The target was the phage gp6-like head-tail connector protein from Phyllobacteriaceae.

Target sequence: MAVNLADLKAECRVLHSHEDTLLQRKLDTAKIFVESRIGQKLDEFEDGVPAPLDEAVLKVAAHLYEWRGVASETALTQIPEGFRALVNIYRKRPFA

Starting nanobody, numbered sequentially: QVQLVETGGGSVQAGDSLTLSCAASERISSFAAIGWYRQVPGKEREPVAALTIRLDRANYADSVEGRFTISRDNAKNTMYLRMSSLKPEDTAVYYCAANRDPSGYGDYQYWGQGTQVTVSS

Computed backbone of the complex, before any changes:
């Protein structure tokens, strides 16, 4: 089960649609970021995306939305510490 | 094509609770999100609550946070808005709505005809 734009809007407490393109770009960036940290694509999980990874994607995307006035790479350096805990369980090579 | 029908509106006193229902003609699981809006005459329709279907995440307007609860019953193909601690400011026509775009993109496509809620002092 992959998170979508409606899920992100709920996370960000957004009830309108006029920032949909912006929010979708943040969601896409967040998915790529999480995938880079775990070393695999989210669509490779046969039983669907694990809930902690869905949560990680939402947290990263919401963070990027909060910091939307700066470049995404700069905002990514400010990712909260809780993100690492959510994704470390799923790293393909946890001690490599 | 998709029909949404609200019920449960009425007149109540300030402080009372009221639950609105919205029956859908298609499976609620087919939507990306469902929601409730309200409109006071002379003002634009405003969002009240939304619920994402896949992850079941709720979101509320600041004016109703803590007082209203959106929910759904997939077996009955119905969504609900439980309103508690009602205030005269909550007086409006309430509409249920649904977004069918699987991405959750865009405005809601399907709307009910509305049900009146009147809250007296």
């Amino acid at each position: 089960m992959a998170v979508n734009l409606a899920d992100l809007k709920a996370e960000c407490r957004v009830l309108h649609s006029h920032e949909d393109t912006l929010l979708q770009r943040k969601l896409d960036t967040a998915k790529i970021f999480v995938e880079s940290r775990i070393g695999q694509k989210l669509d490779e999980f046969e039983d669907g995306v694990p809930a902690p990874l869905d949560e990680a994607v939402l947290k990263v995307a919401a963070h990027l939305y909060e910091w939307r006035g700066v470049a995404s790479e700069t905002a990514l350096t400010q990712i909260p510490e809780g993100f690492r805990a959510l994704v470390n369980i799923y790293r393909k090579r946890p001690f490599a | 094509q998709v029909q949404l029908v609200e019920t449960g509106g009425g007149s109540v006193q300030a402080g009372d609770s009221l639950t609105l229902s919205c029956a859908a003609s298609e499976r609620i699981s087919s939507f990306a999100a469902i929601g409730w809006y309200r409109q006071v005459p002379g003002k634009e329709r405003e969002p009240v609550a939304a619920l994402t279907i896949r992850l079941d995440r709720a979101n509320y307007a600041d004016s109703v946070e803590g007082r209203f609860t959106i929910s759904r019953d997939n077996a009955k193909n119905t969504m609900y808005l439980r309103m508690s601690s009602l205030k005269p400011e909550d007086t409006a026509v309430y509409y249920c709505a649904a977004n069918r775009d699987p991405s959750g993109y865009g405005d809601y496509q399907y709307w009910g005809q509305g049900t009146q809620v009147t809250v007296s002092s």

All structures and binding effects described here were computed, not measured.

## Step 1: Leu55

The first replacement was leucine 55 to glutamine, in the binder's CDR2 loop, where the leucine rested against target Asp7. It is expected to hurt greatly. No reliable pose emerged, perhaps because a polar amide suited this spot less than a hydrophobic side chain.

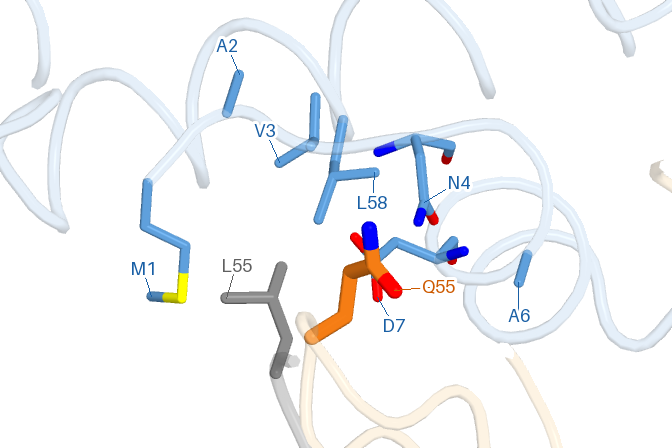
Leucine 55 (gray) to glutamine (orange), overlaid on the earlier pose, with target residues including Val3, Asp7 and Leu58 in blue. Each close-up shows one of several predicted models, with close polar atoms joined by dashes; a bond that most other predictions lack is treated as absent in the text.

## Step 2: Tyr105

In CDR3, tyrosine 105 to isoleucine removed a ring that lay against target Leu5 and Asp20 and hydrogen-bonded to Thr21. This is expected to hurt. Isoleucine touched target Leu5 and Gln24, while the binder's Pro102 and Ser103 lost their backbone hydrogen bonds to the target. A long side chain with a polar tip may have helped anchor the loop.

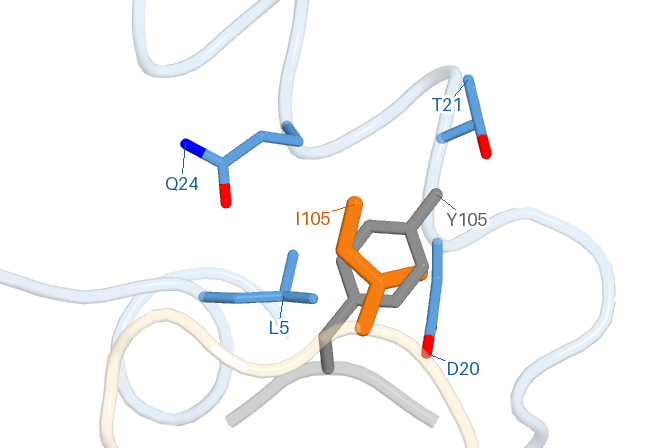
Tyrosine 105 to isoleucine, with target Leu5, Asp20, Thr21 and Gln24.

## Step 3: Arg54

The binder's Arg54, in CDR2, touched target Met1, hydrogen-bonded to the Ala2 backbone and formed a salt bridge with Asp7. Changing arginine 54 to valine is expected to make little difference, and it was not adopted. Valine kept only the Met1 contact, suggesting that arginine's polar interactions brought little net benefit.

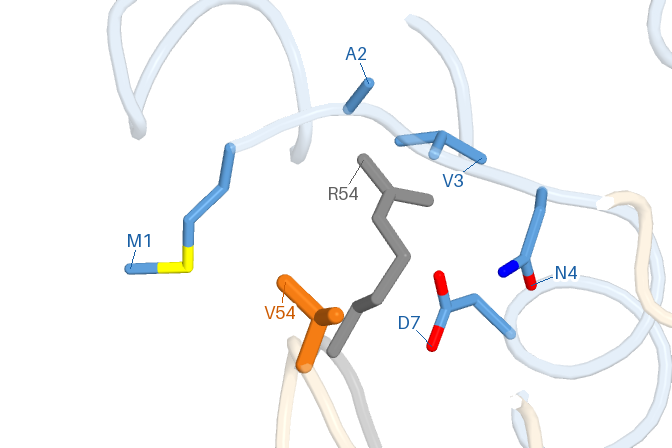
Arginine 54 to valine, with target Met1, Ala2 and Asp7.

## Step 4: Thr52 and Gly106

Threonine 52 to aspartate was paired with glycine 106 to tyrosine. The CDR2 threonine sat against target Ala6 and Asp7 and hydrogen-bonded to the latter, while the CDR3 glycine's backbone bonded to target Asp20. Together they are expected to hurt severely. The complex could not be modelled confidently. Repulsion from target Asp7 or crowding by the new ring could have been responsible, but neither was isolated.

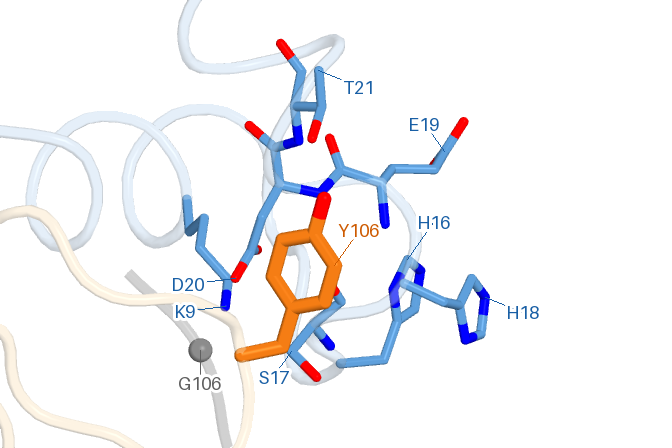
Glycine 106 to tyrosine, overlaid on the earlier pose, with target Lys9, Ser17 and Asp20.

## Step 5: Gly104

Glycine 104 to glutamine added a side chain where CDR3 only grazed target Leu5 and Ala6. The replacement is expected to hurt. Glutamine found no lasting partner, and the binder's Pro102 and Ser103 lost their backbone bonds to target Asn4 and Leu5, although Pro102 now leaned on Asn4. The loop's shape probably relied on glycine's small size or flexibility.

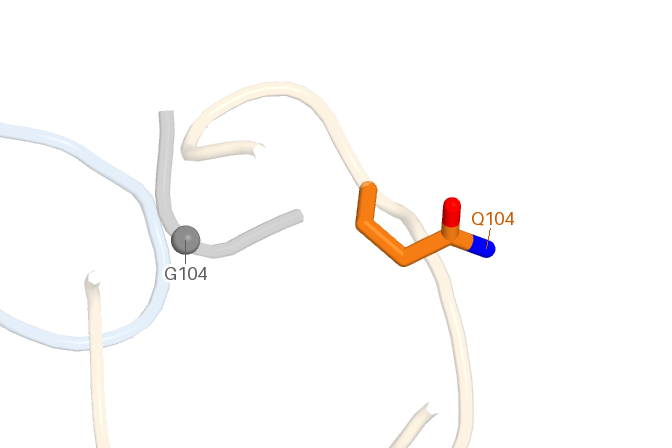
Glycine 104 to glutamine, with the old binder overlaid on the new pose and no target residue near enough to draw.

## Step 6: Asn59

In CDR2, Asn59 lay against target Arg13 and Leu15 and hydrogen-bonded to the Val14 backbone. Trimming asparagine 59 to glycine is expected to hurt badly. No dependable pose remained, plausibly because glycine had no side chain to hold this target loop.

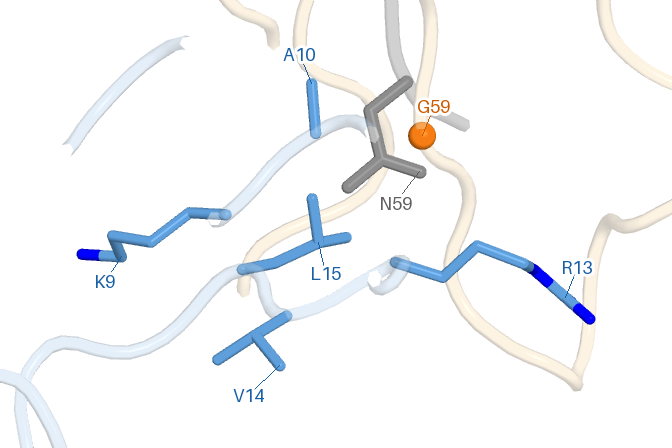
Asparagine 59 to glycine, with target Arg13, Val14 and Leu15.

## Step 7: Arg57

Next came arginine 57 to histidine, at a CDR2 position that formed salt bridges with target Glu11 and Glu55 and touched Leu58. It is expected to hurt a great deal. The binder's placement became uncertain. Histidine, shorter and mostly uncharged at neutral pH, likely made a poor partner for this acidic patch.

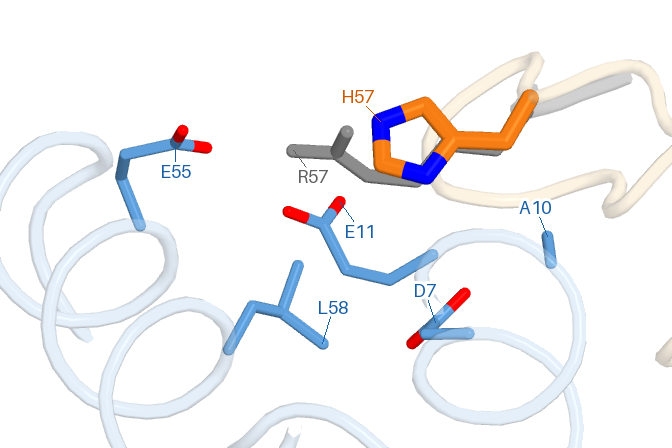
Arginine 57 to histidine, with target Glu11, Glu55 and Leu58.

## Step 8: Asp107

Aspartate 107 to asparagine neutralized a CDR3 residue that hydrogen-bonded to target Ser17. This is expected to help, and the variant succeeded the starting sequence as the working design. Asparagine kept the bond, and the binder's Gly106 backbone also reached Ser17, while its Arg54 lost contact with target Met1. Removing a negative charge may have eased the approach to the acidic stretch around target Asp20.

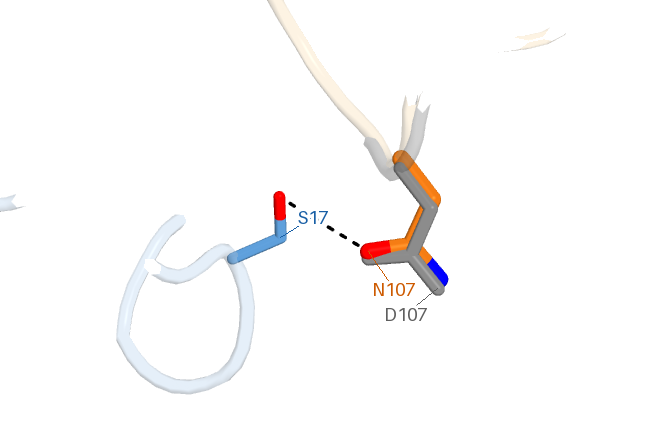
Aspartate 107 to asparagine, with target Ser17.

## Step 9: Gly104

The binder's Gly104 now brushed target Asn4, Leu5 and Ala6. Changing glycine 104 to tyrosine is expected to hurt severely relative to the working design. No convincing pose was found. As with glutamine, the loop seemed unable to accommodate a sizeable side chain, however little the glycine itself touched.

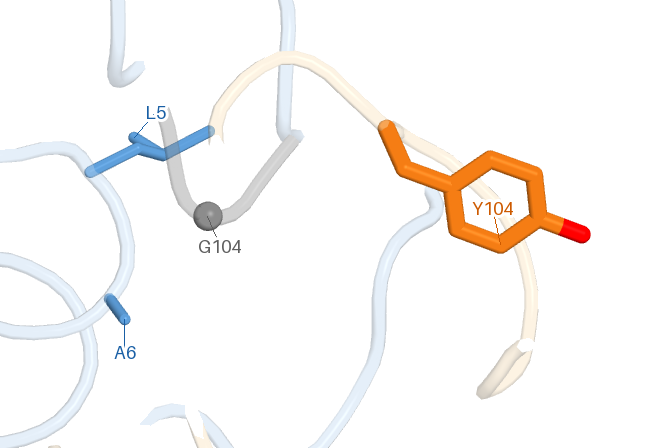
Glycine 104 to tyrosine, overlaid on the earlier pose, with target Leu5 and Ala6.

## Step 10: Arg54 and Arg57

This step combined arginine 54 to tyrosine with arginine 57 to lysine. The former arginine engaged target Ala2 and Asp7, and the latter target Glu11, Glu55 and Leu58. The pair is expected to help, and both entered the working design.

The pose shifted. Tyrosine lay against target Met1, Ala2, Val3 and Asp54, hydrogen-bonding to Asp54 and the Met1 backbone. Lysine kept the Glu11 salt bridge and the Leu58 contact, but not the bridge to Glu55. The binder's Leu55 gained a backbone bond to target Asp7, and its Asn59 switched its hydrogen bond from target Val14 to Ala10. The ring's broad contact may have contributed, though neither replacement was tested alone.

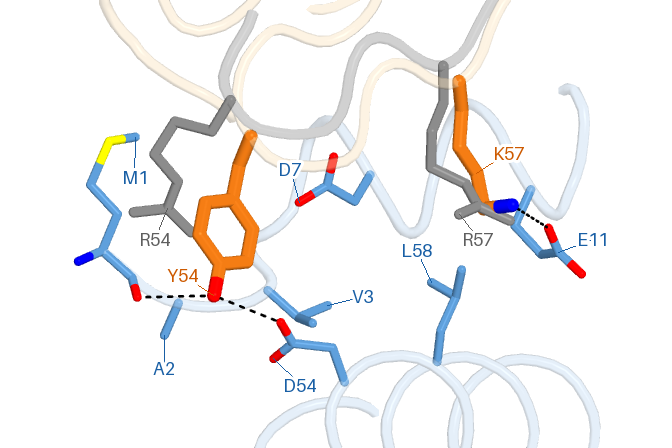
Arginine 54 to tyrosine and arginine 57 to lysine, with target Met1, Val3, Glu11, Asp54 and Leu58.

## Step 11: Tyr54 and Ser103

Tyrosine 54 to glutamate came with serine 103 to tyrosine. The binder's Tyr54 spanned the target's N-terminus and Asp54, while the backbone of its Ser103, in CDR3, now bonded to target Lys9. These replacements are expected to hurt greatly. They left no trustworthy pose. Glutamate may have been repelled by target Asp7 and Asp54, or the new tyrosine may have crowded CDR3.

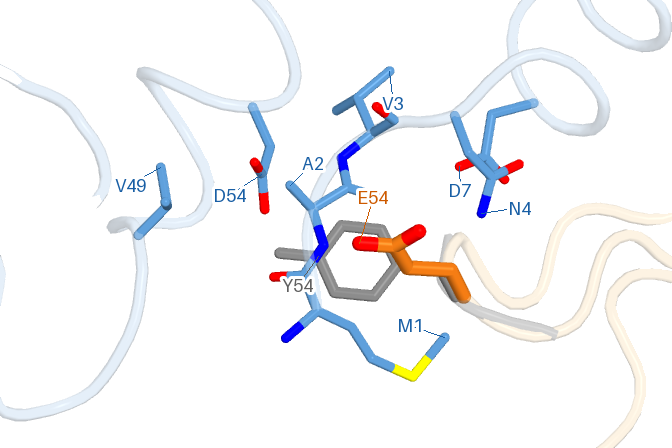
Tyrosine 54 to glutamate, overlaid on the earlier pose, with target Met1, Asp7 and Asp54.

## Step 12: Tyr105

In the working design, Tyr105 rested on target Ala6, Lys9, Ala10 and Leu15. Changing tyrosine 105 to arginine is expected to help, and it was carried forward. The pose moved again, placing arginine against target Leu5 and Asp20 with a hydrogen bond to Thr21. The binder's Pro47 regained target Leu15, and its Asn59 bonded to target Val14 again. Unlike isoleucine, arginine offered reach and a hydrogen-bond donor. Its charge may also have suited Asp20, although no salt bridge appeared.

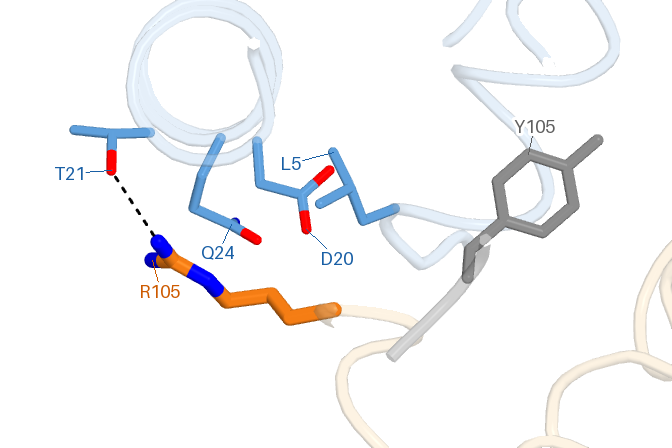
Tyrosine 105 to arginine, with the old binder overlaid on the new pose beside target Leu5, Asp20, Thr21 and Gln24.

## Step 13: Tyr54 and Leu55

Tyrosine 54 to arginine and leucine 55 to lysine altered neighbors that both touched target Asp7 and Asp54. The tyrosine also covered the target's N-terminus, and the leucine met target Leu58. The combination is expected to hurt badly. No pose could be assigned with confidence. Positive charge apparently could not make up for lost packing, even near acidic residues, though each replacement's share was unknown.

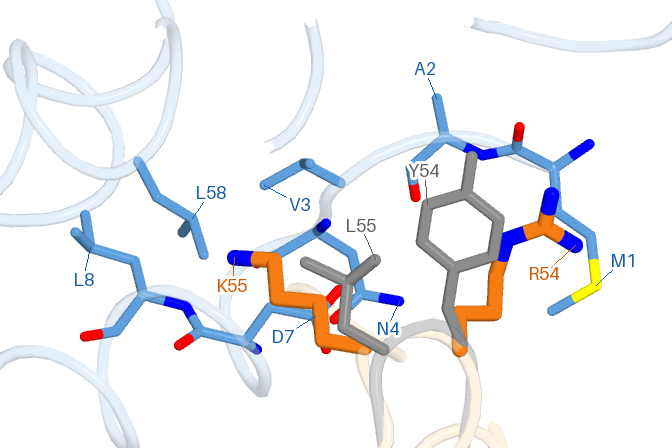
Tyrosine 54 to arginine and leucine 55 to lysine, overlaid on the earlier pose, with target Met1, Val3, Asp7 and Leu58.

## Step 14: Gly106

Glycine 106 to serine put a small polar side chain where the binder's backbone bonded to target Asp20. It is expected to hurt. Serine hydrogen-bonded to target Lys9 instead, and the binder's Gly104 gained a backbone bond to target Ala6. However, the binder's Arg105 and Asn107 lost their bonds to target Thr21 and Ser17, and the losses probably outweighed the gains.

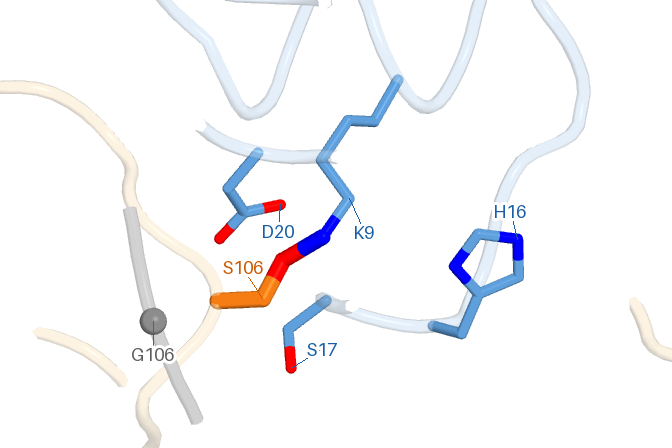
Glycine 106 to serine, with target Lys9, His16, Ser17 and Asp20.

## Step 15: Leu55

The binder's Leu55 nestled against target Asp7, Asp54 and Leu58, with its backbone bonded to Asp7. Shortening leucine 55 to valine is expected to hurt severely. As with glutamine, no reliable pose resulted. Because valine was also hydrophobic, leucine's length and shape likely mattered too.

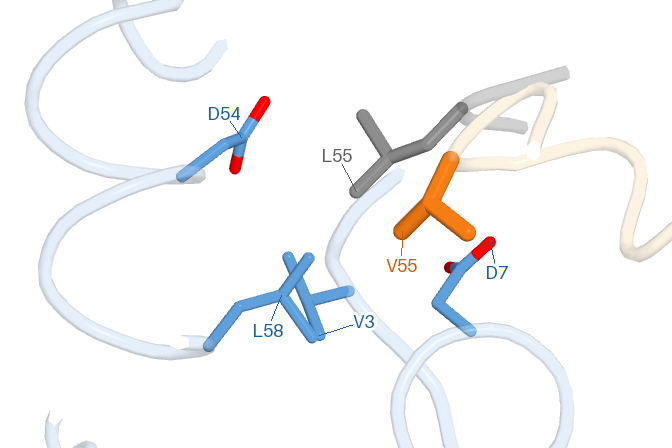
Leucine 55 to valine, overlaid on the earlier pose, with target Val3, Asp7, Asp54 and Leu58.

## Step 16: Tyr54

Tyrosine 54 to alanine removed the ring that contacted target Met1, Ala2, Val3, Asp7 and Asp54. This is expected to hurt greatly. Alanine reached only Met1, and the binder's Leu55 lost its backbone bond to target Asp7, although its Gly106 gained one to target Ser17. The ring probably both gripped the target and positioned its neighbor. Valine had been tolerated here, but in an earlier design with no ring contacts to lose.

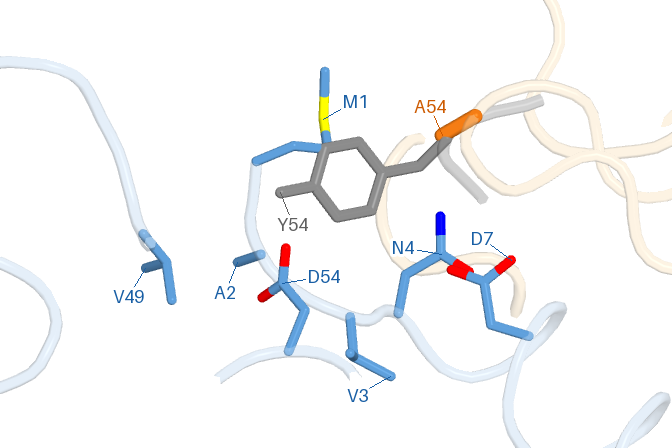
Tyrosine 54 to alanine, with target Met1, Ala2, Val3, Asp7 and Asp54.

## What the predictions favor

The best design came from step 12 and carried arginine 54 to tyrosine, arginine 57 to lysine, tyrosine 105 to arginine and aspartate 107 to asparagine. Its interface was modelled with confidence, and its predicted binding was far better than the starting nanobody's.

Final sequence: QVQLVETGGGSVQAGDSLTLSCAASERISSFAAIGWYRQVPGKEREPVAALTIYLDKANYADSVEGRFTISRDNAKNTMYLRMSSLKPEDTAVYYCAANRDPSGRGNYQYWGQGTQVTVSS

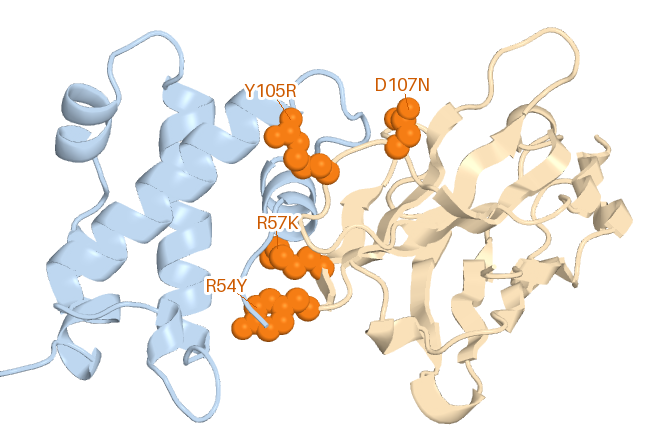
The whole final complex, with the target pale blue, the binder pale orange and side chains that differ from the start as orange spheres.

In CDR2, the predictions favor threonine at 52 beside target Asp7, tyrosine at 54 across the target's N-terminus and Asp54, and leucine at 55 for close packing. They also favor a long, positive side chain at 57 facing target Glu11, and asparagine at 59 against the target loop from Arg13 to Leu15. The framework's Pro47, Asp62 and Glu65 contacted that loop too, but were never varied.

In CDR3, they favor glycines at 104 and 106, a long hydrogen-bond donor such as arginine at 105 reaching target Thr21, and a neutral amide at 107 beside target Ser17. They argue against enlarging those glycines, shortening Leu55 or making it polar, stripping the side chain from Tyr54 or Asn59, and, more tentatively, placing negative charge near the target's acidic patches.